The target is a Fur family transcriptional regulator from Cohaesibacter celericrescens, or possibly one domain of it.

Target sequence: MNMVGSNDHEGCKRLALATAEAFCLENKLHLTKTRRRVLELLLEQHKALGAYAILKKLTEEGLGSQPVTAYRALNFLLKHGFAHKVEKLNAFVACIHPQEAHTPAFMICSNCSSVAEVQIPSPQGVLHKANQSTGFRIERTIVEAVGVCPSCVEEEIA

Starting binder sequence: SKELEKLVEKGKNKTFFLFLKVYSKVMDKVEGESDKIRAEVEKEFDKIAIAILKIFSKLMEIAKSQ

Structure prediction before any mutation:
């Protein structure tokens, strides 16, 4: 999922996994073999993964064949901020800033379905300003943008 | 048909995505219940998820036959 041109993708993956392990130890939670493996799968992909794709991979690796294996692990990762839902794609990505308070924001390529998580300053401030006279109580904000990623833009120009 | 196969696959992804949303809300609501009650609730979700998978497997067979 990391779309920056870093040579240290394996280092970022190790750091994300270590962060999850430390968080679980500190909070007396269990990062089971299956939960860890689902997080690894999400960290390896440049695209969001659906629940069925995750289950298929777990089954191939002998970690379970029942749907419960995937959705239980996903629920754990979502609850504790190690993964995010990408509503437009009905799929999931690993969080690049685990354990940080933030509004998840995603750039989704309409051509190749790649997903990048970005940080945007004060997204709730924009919605708050627009919402000043409505009386609506905002409980959750999700930002998803659909467009064309840099790689696909280059292919169109070339 | 490839078009019908793509529609079945999209439907499967959306169905399990919605299933997880319901699962998460119910498991949050029963968090304070006994381990026995929580395990029984999860067992019922397992039955539903398995039924959904069987339905989509059958739909995919139909889609491939067209």
């Amino acid at each position: 999922m990391n779309m920056v041109g870093s040579n240290d993708h394996e280092g970022c993956k190790r750091l994300a996994l270590a962060t999850a392990e430390a968080f679980c130890l500190e909070n007396k939670l269990h990062l089971t073999k299956t939960r860890r493996r689902v997080l690894e799968l999400l960290l390896e992909q440049h695209k969001a993964l659906g629940a069925y794709a995750i289950l298929k991979k777990l089954t191939e690796e002998g970690l379970g064949s029942q749907p419960v294996t995937a959705y239980r692990a996903l629920n754990f990762l979502l609850k504790h901020g190690f993964a995010h839902k990408v509503e437009k794609l009905n799929a999931f990505v690993a969080c690049i800033h685990p354990q940080e308070a933030h509004t998840p924001a995603f750039m989704i390529c309409s051509n190749c379905s790649s997903v990048a998580e970005v940080q945007i300053p004060s997204p709730q401030g924009v919605l708050h300003k627009a919402n000043q006279s409505t009386g609506f109580r905002i409980e959750r904000t999700i930002v998803e943008a659909v467009g064309v990623c840099p790689s696909c833009v280059e292919e169109e120009i070339a | 048909s490839k078009e019908l196969e793509k529609l079945v696959e999209k439907g499967k992804n959306k169905t399990f995505f919605l299933f997880l949303k319901v699962y998460s809300k119910v498991m949050d609501k029963v968090e304070g219940e006994s381990d026995k009650i929580r395990a029984e609730v999860e067992k019922e979700f397992d039955k539903i998820a398995i039924a959904i998978l069987k339905i989509f497997s059958k739909l995919m067979e139909i889609a491939k036959s067209q």

Every structure and binding outcome here comes from computation rather than experiment.

The first mutant combines E42I and D46Y in the binder's second helix. Basically, the pair pushes predicted binding sharply downward. In the starting design, E42 forms a salt bridge with target R72, while D46 touches target V68 and hydrogen-bonds to Y71. Isoleucine cannot pair with arginine, and tyrosine needs much more room than aspartate. The mutant has no reliable placement on the target, and either change could be responsible.

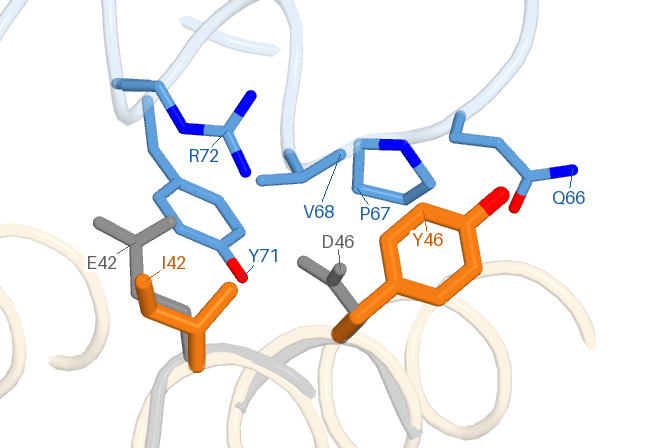
E42I and D46Y, overlaid on the earlier pose near target V68, Y71 and R72, with old side chains gray, new ones orange and target residues blue. The close-ups each come from a single predicted structure, whose polar contacts are dashed; only those that persist from model to model count as bonds in the text.

Predicted affinity following F19W, with the starting design as reference, decreases steeply. F19, in the first helix, rests against target Y71, and with tryptophan there no dependable complex emerges. Both side chains are aromatic, so the larger double ring may simply not fit.

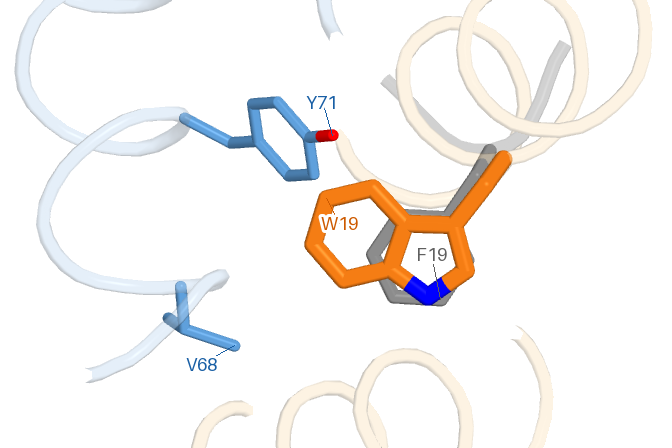
F19W beside target V68 and Y71.

The I50K variant is predicted to bind better and becomes the working design. I50, in the second helix, only grazes target Q66 and P67, whereas lysine lies against P67. Elsewhere, binder F16 gains a backbone hydrogen bond to target Y71, Y23 reaches target R72 and E42 reaches target V68, while L20 loses touch with target N75 and L78. Lysine's flexible stem can cover a proline ring while leaving its charge in water, which may help the helices settle.

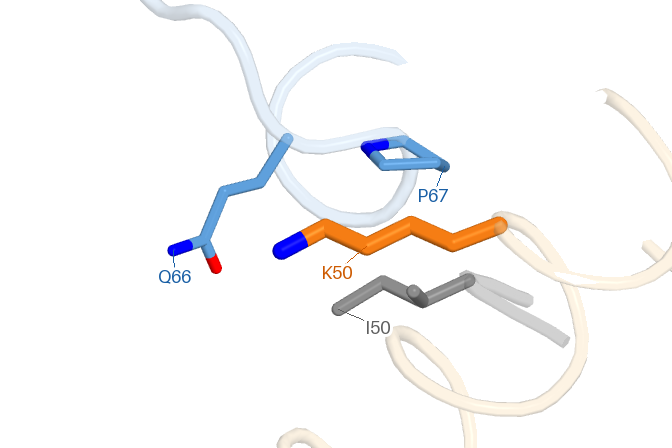
I50K beside target Q66 and P67.

Introduced into the working design, K50F produces a large loss in predicted binding. Phenylalanine keeps the contact with target P67 and adds Q66, so the contacts alone do not explain the loss. Since lysine outperforms both isoleucine and phenylalanine, this position may prefer a flexible side chain with a polar tip.

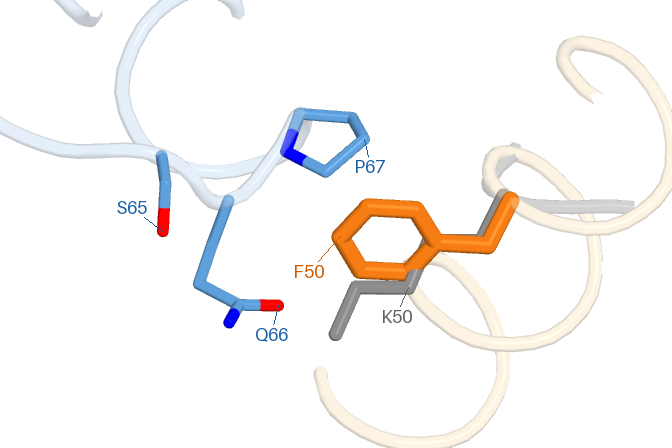
K50F near target S65, Q66 and P67.

Basically, F16V sends modelled binding a long way down. Like phenylalanine, valine at this first-helix position touches target Y71 and hydrogen-bonds to it through the backbone. The unchanged contacts offer no explanation, though valine is shorter and its branching is less suited to a helix.

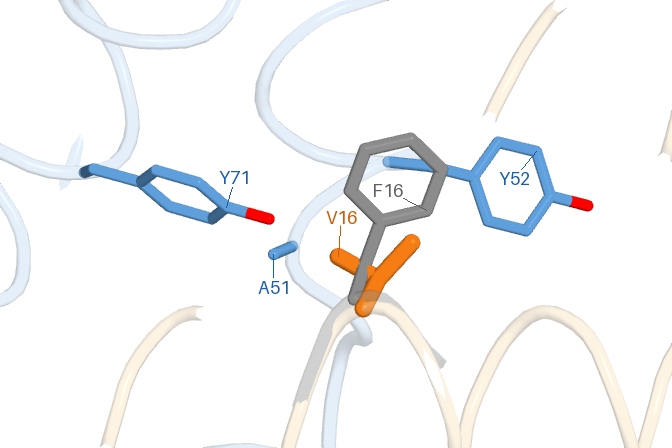
F16V near target A51, Y52 and Y71.

After E42D and E61K together, expected affinity falls far below that of the working design. Aspartate preserves the salt bridge to target R72 but loses glutamate's contact with V68, and the backbone hydrogen bond from binder F16 to target Y71 disappears. Position 61, further along the second helix, has no lasting target contact with either residue. The shorter acid may pull the interface out of register, but an effect of the charge reversal at 61 cannot be excluded.

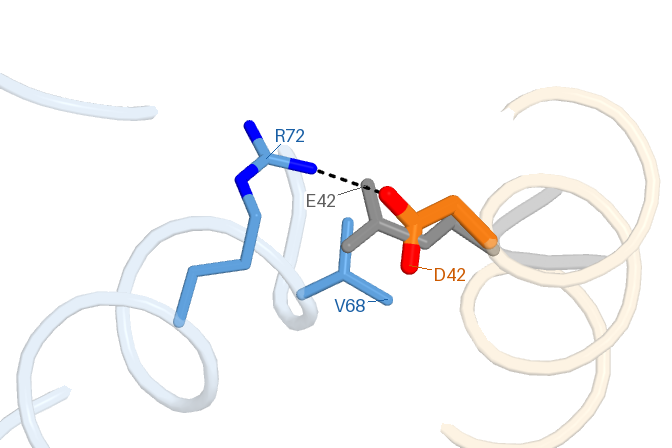
E42D beside target V68 and R72.

The variant carrying F16M and D46Q binds better in the prediction, and both changes join the working design. Methionine retains the contact and backbone hydrogen bond with target Y71. Glutamine, like the aspartate it replaces, lies against target Q66 and V68 and hydrogen-bonds to the V68 backbone. Binder Y23 loses its contact with target R72. These contacts do not account for the gain, and neither change can take sole credit. Both new residues are flexible and favor helices, which may help.

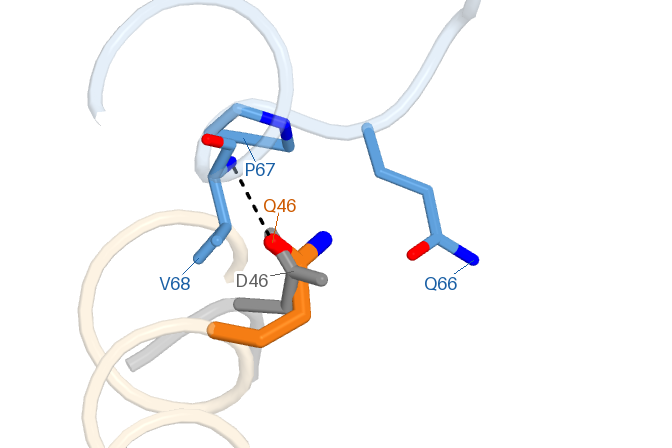
D46Q near target Q66, P67 and V68.

Introducing S24V with L53N causes a heavy loss of predicted binding. S24, in the first helix, hydrogen-bonds to target N75, which valine's side chain cannot do. L53, in the second, makes a hydrophobic contact with target Y52, a role less suited to polar asparagine. The mutant finds no convincing position on the target, and the two effects cannot be separated.

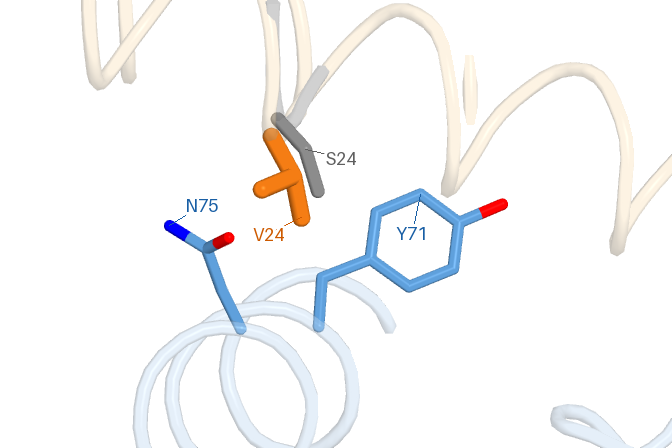
S24V, overlaid on the earlier pose, near target Y71 and N75.

Basically, L20D with F45M drives computed binding far lower. L20, in the first helix, nestles among target Y71, L74 and F92, while F45, in the second, just brushes V68. The mutant's placement is uncertain. Burying an acid among hydrophobic side chains is the likelier cost, although F45M may contribute.

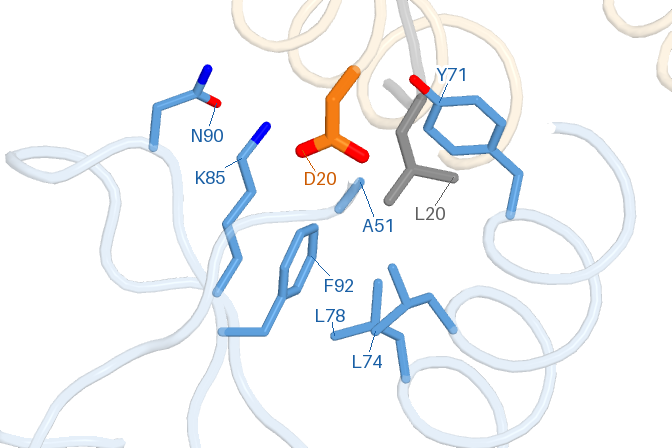
L20D among target Y71, L74, L78 and F92.

Predicted affinity following L20E and Y23Q drops far beneath the working design's. Glutamate brings a charge to the hydrophobic patch that leucine covers, and glutamine removes a first-helix ring that lies against target Y71 and N75. No trustworthy complex results. Both acids tried at position 20 are consistent with a need for a nonpolar residue, though neither is tested alone.

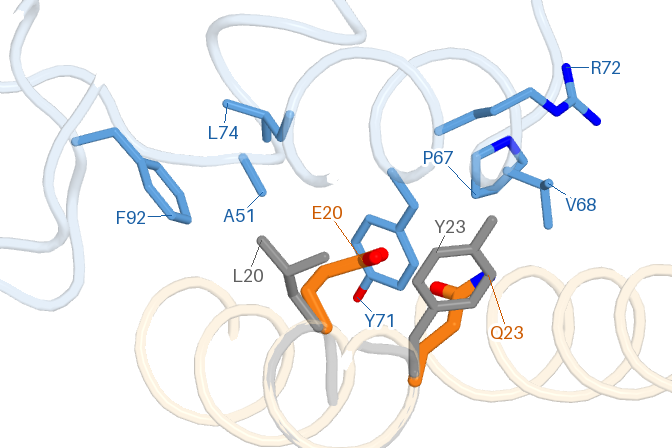
L20E and Y23Q, overlaid on the earlier pose, near target Y71, R72, L74 and F92.

The E31K variant is expected to bind much worse and is dropped. E31, in the loop between the binder's helices, forms a salt bridge with target K79. With lysine, the model cannot place the binder reliably, plausibly because attraction has become repulsion.

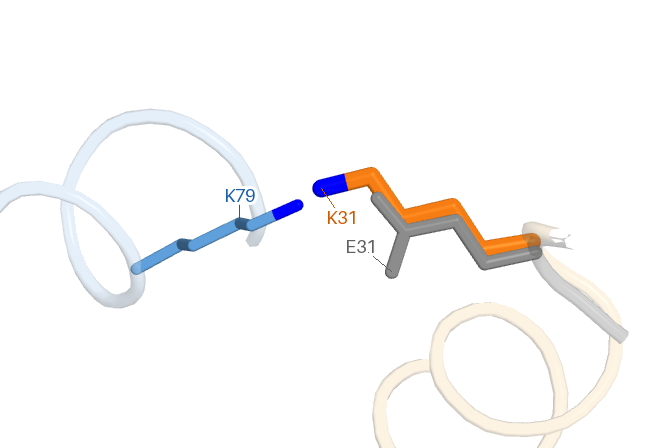
E31K, overlaid on the earlier pose, beside target K79.

Added to the working design, F17M and E31K together produce a large predicted loss. F17, in the first helix, spreads across target strand residues K85, E87, N90, A91 and F92, and methionine lacks its broad, flat face. The mutant has no well-defined binding position, but E31K does that alone, so the effect of F17M remains unknown.

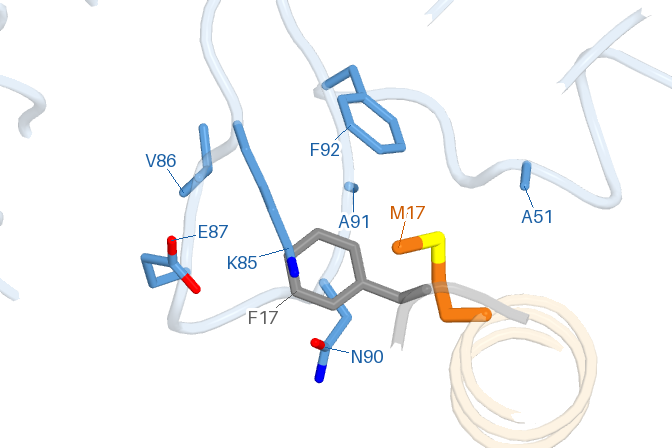
F17M near target K85, V86, E87, N90, A91 and F92.

Basically, K12F pushes predicted binding upward, and it is carried forward. Lysine at this first-helix position touches target Y52, while phenylalanine covers both Y52 and A51. Nearby, binder E9 now meets target Y52, and N13 touches target G50 and hydrogen-bonds to the A51 backbone. In exchange, M16 gives up its interactions with target Y71, and Q46 leaves target Q66. The ring probably offers a better nonpolar surface and draws this part of the helix toward the target.

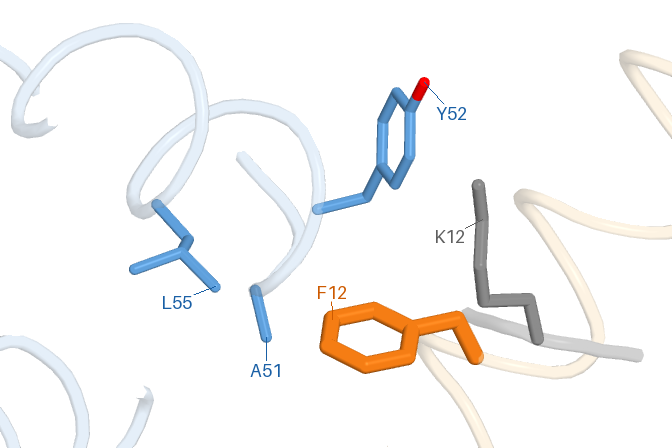
K12F near target A51, Y52 and L55.

Modelled affinity after E9I and F45K decreases greatly relative to the new working design. E9 lies against target Y52, and F45 only skims Y71. The mutant cannot be positioned with any certainty. With so little target contact, F45 may mainly support the binder's own fold, which lysine could disturb, but E9I may also matter.

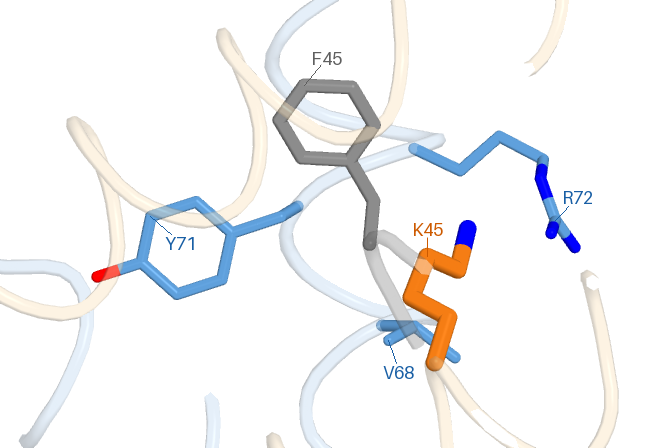
F45K near target V68, Y71 and R72.

The variant with E42N and F45L is predicted to bind far worse and is set aside. Neutral asparagine loses the salt bridge to target R72, and neither new residue holds a steady target contact. The binder shifts: N13 meets target A51, M16 moves from A51 to Y71, Y23 reaches V68, and F17 lets go of V86 and E87. Losing the charge pair could release the second helix, though the smaller residue at 45 may share the blame.

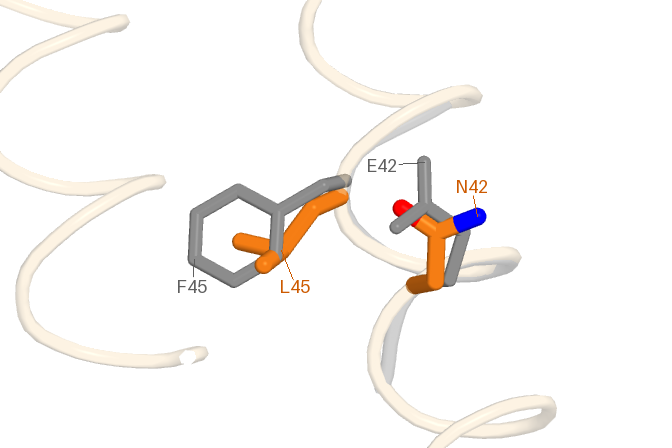
E42N and F45L, with the old binder overlaid on the new pose and no target residue close enough to draw.

Placed in the working design, K21P produces a loss in predicted binding. K21 forms a salt bridge with target E87, whereas proline only grazes K85. Binder M16 regains contact with target Y71, but L20 leaves target L78 and Q46 loses a backbone hydrogen bond to Y71. Proline removes the charge and probably distorts the first helix as well.

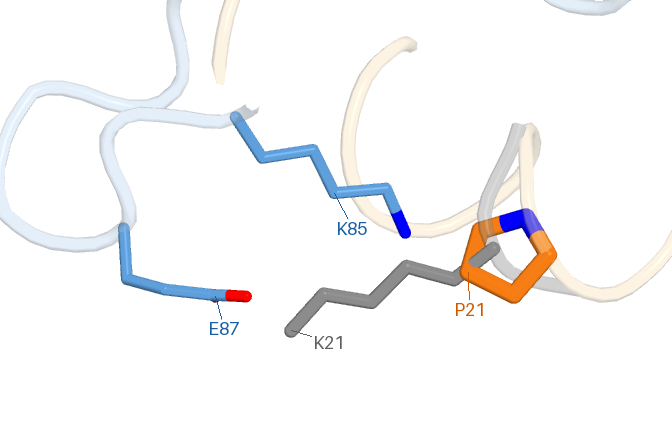
K21P beside target K85 and E87.

The best design overall carries K12F, F16M, D46Q and I50K. It is predicted to bind far better than the starting design, with a confidently modelled interface.

Final binder sequence: SKELEKLVEKGFNKTMFLFLKVYSKVMDKVEGESDKIRAEVEKEFQKIAKAILKIFSKLMEIAKSQ

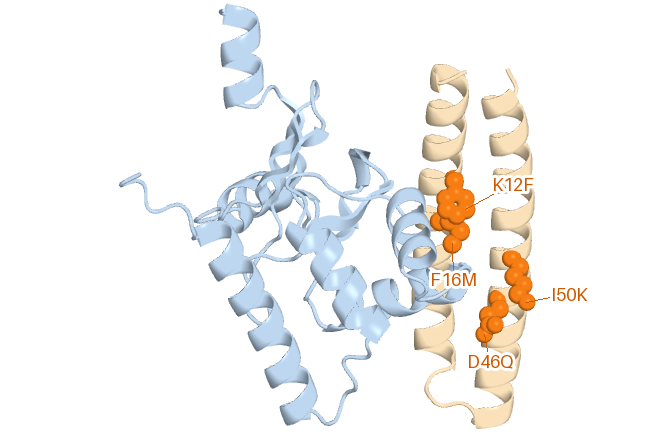
The final complex, with the target pale blue, the binder pale orange and the side chains that differ from the start as orange spheres.

The predictions favor a binder whose first helix supplies well-fitted hydrophobic side chains: phenylalanine at 12 against target A51 and Y52, phenylalanine rather than tryptophan at 19 against Y71, and methionine or phenylalanine rather than valine at 16. F17 on the target's strands, L20 against target L74, L78 and F92, Y23 against target Y71, and L53 against target L55 and P67 also carry the modelled interface, although none is changed alone.

Around this core, the predictions favor complementary polar groups: K21 for target E87, E42 for target R72, S24 for target N75, and glutamine at 46 beside target V68. They also favor lysine at 50 and glutamate over lysine at 31, though neither holds a steady contact in the final model. The clearest things to avoid are extra bulk at 19, valine at 16, proline at 21, lysine at 31 and phenylalanine at 50. Paired changes also argue, less firmly, against an acid at 20 and against replacing E42 or F45.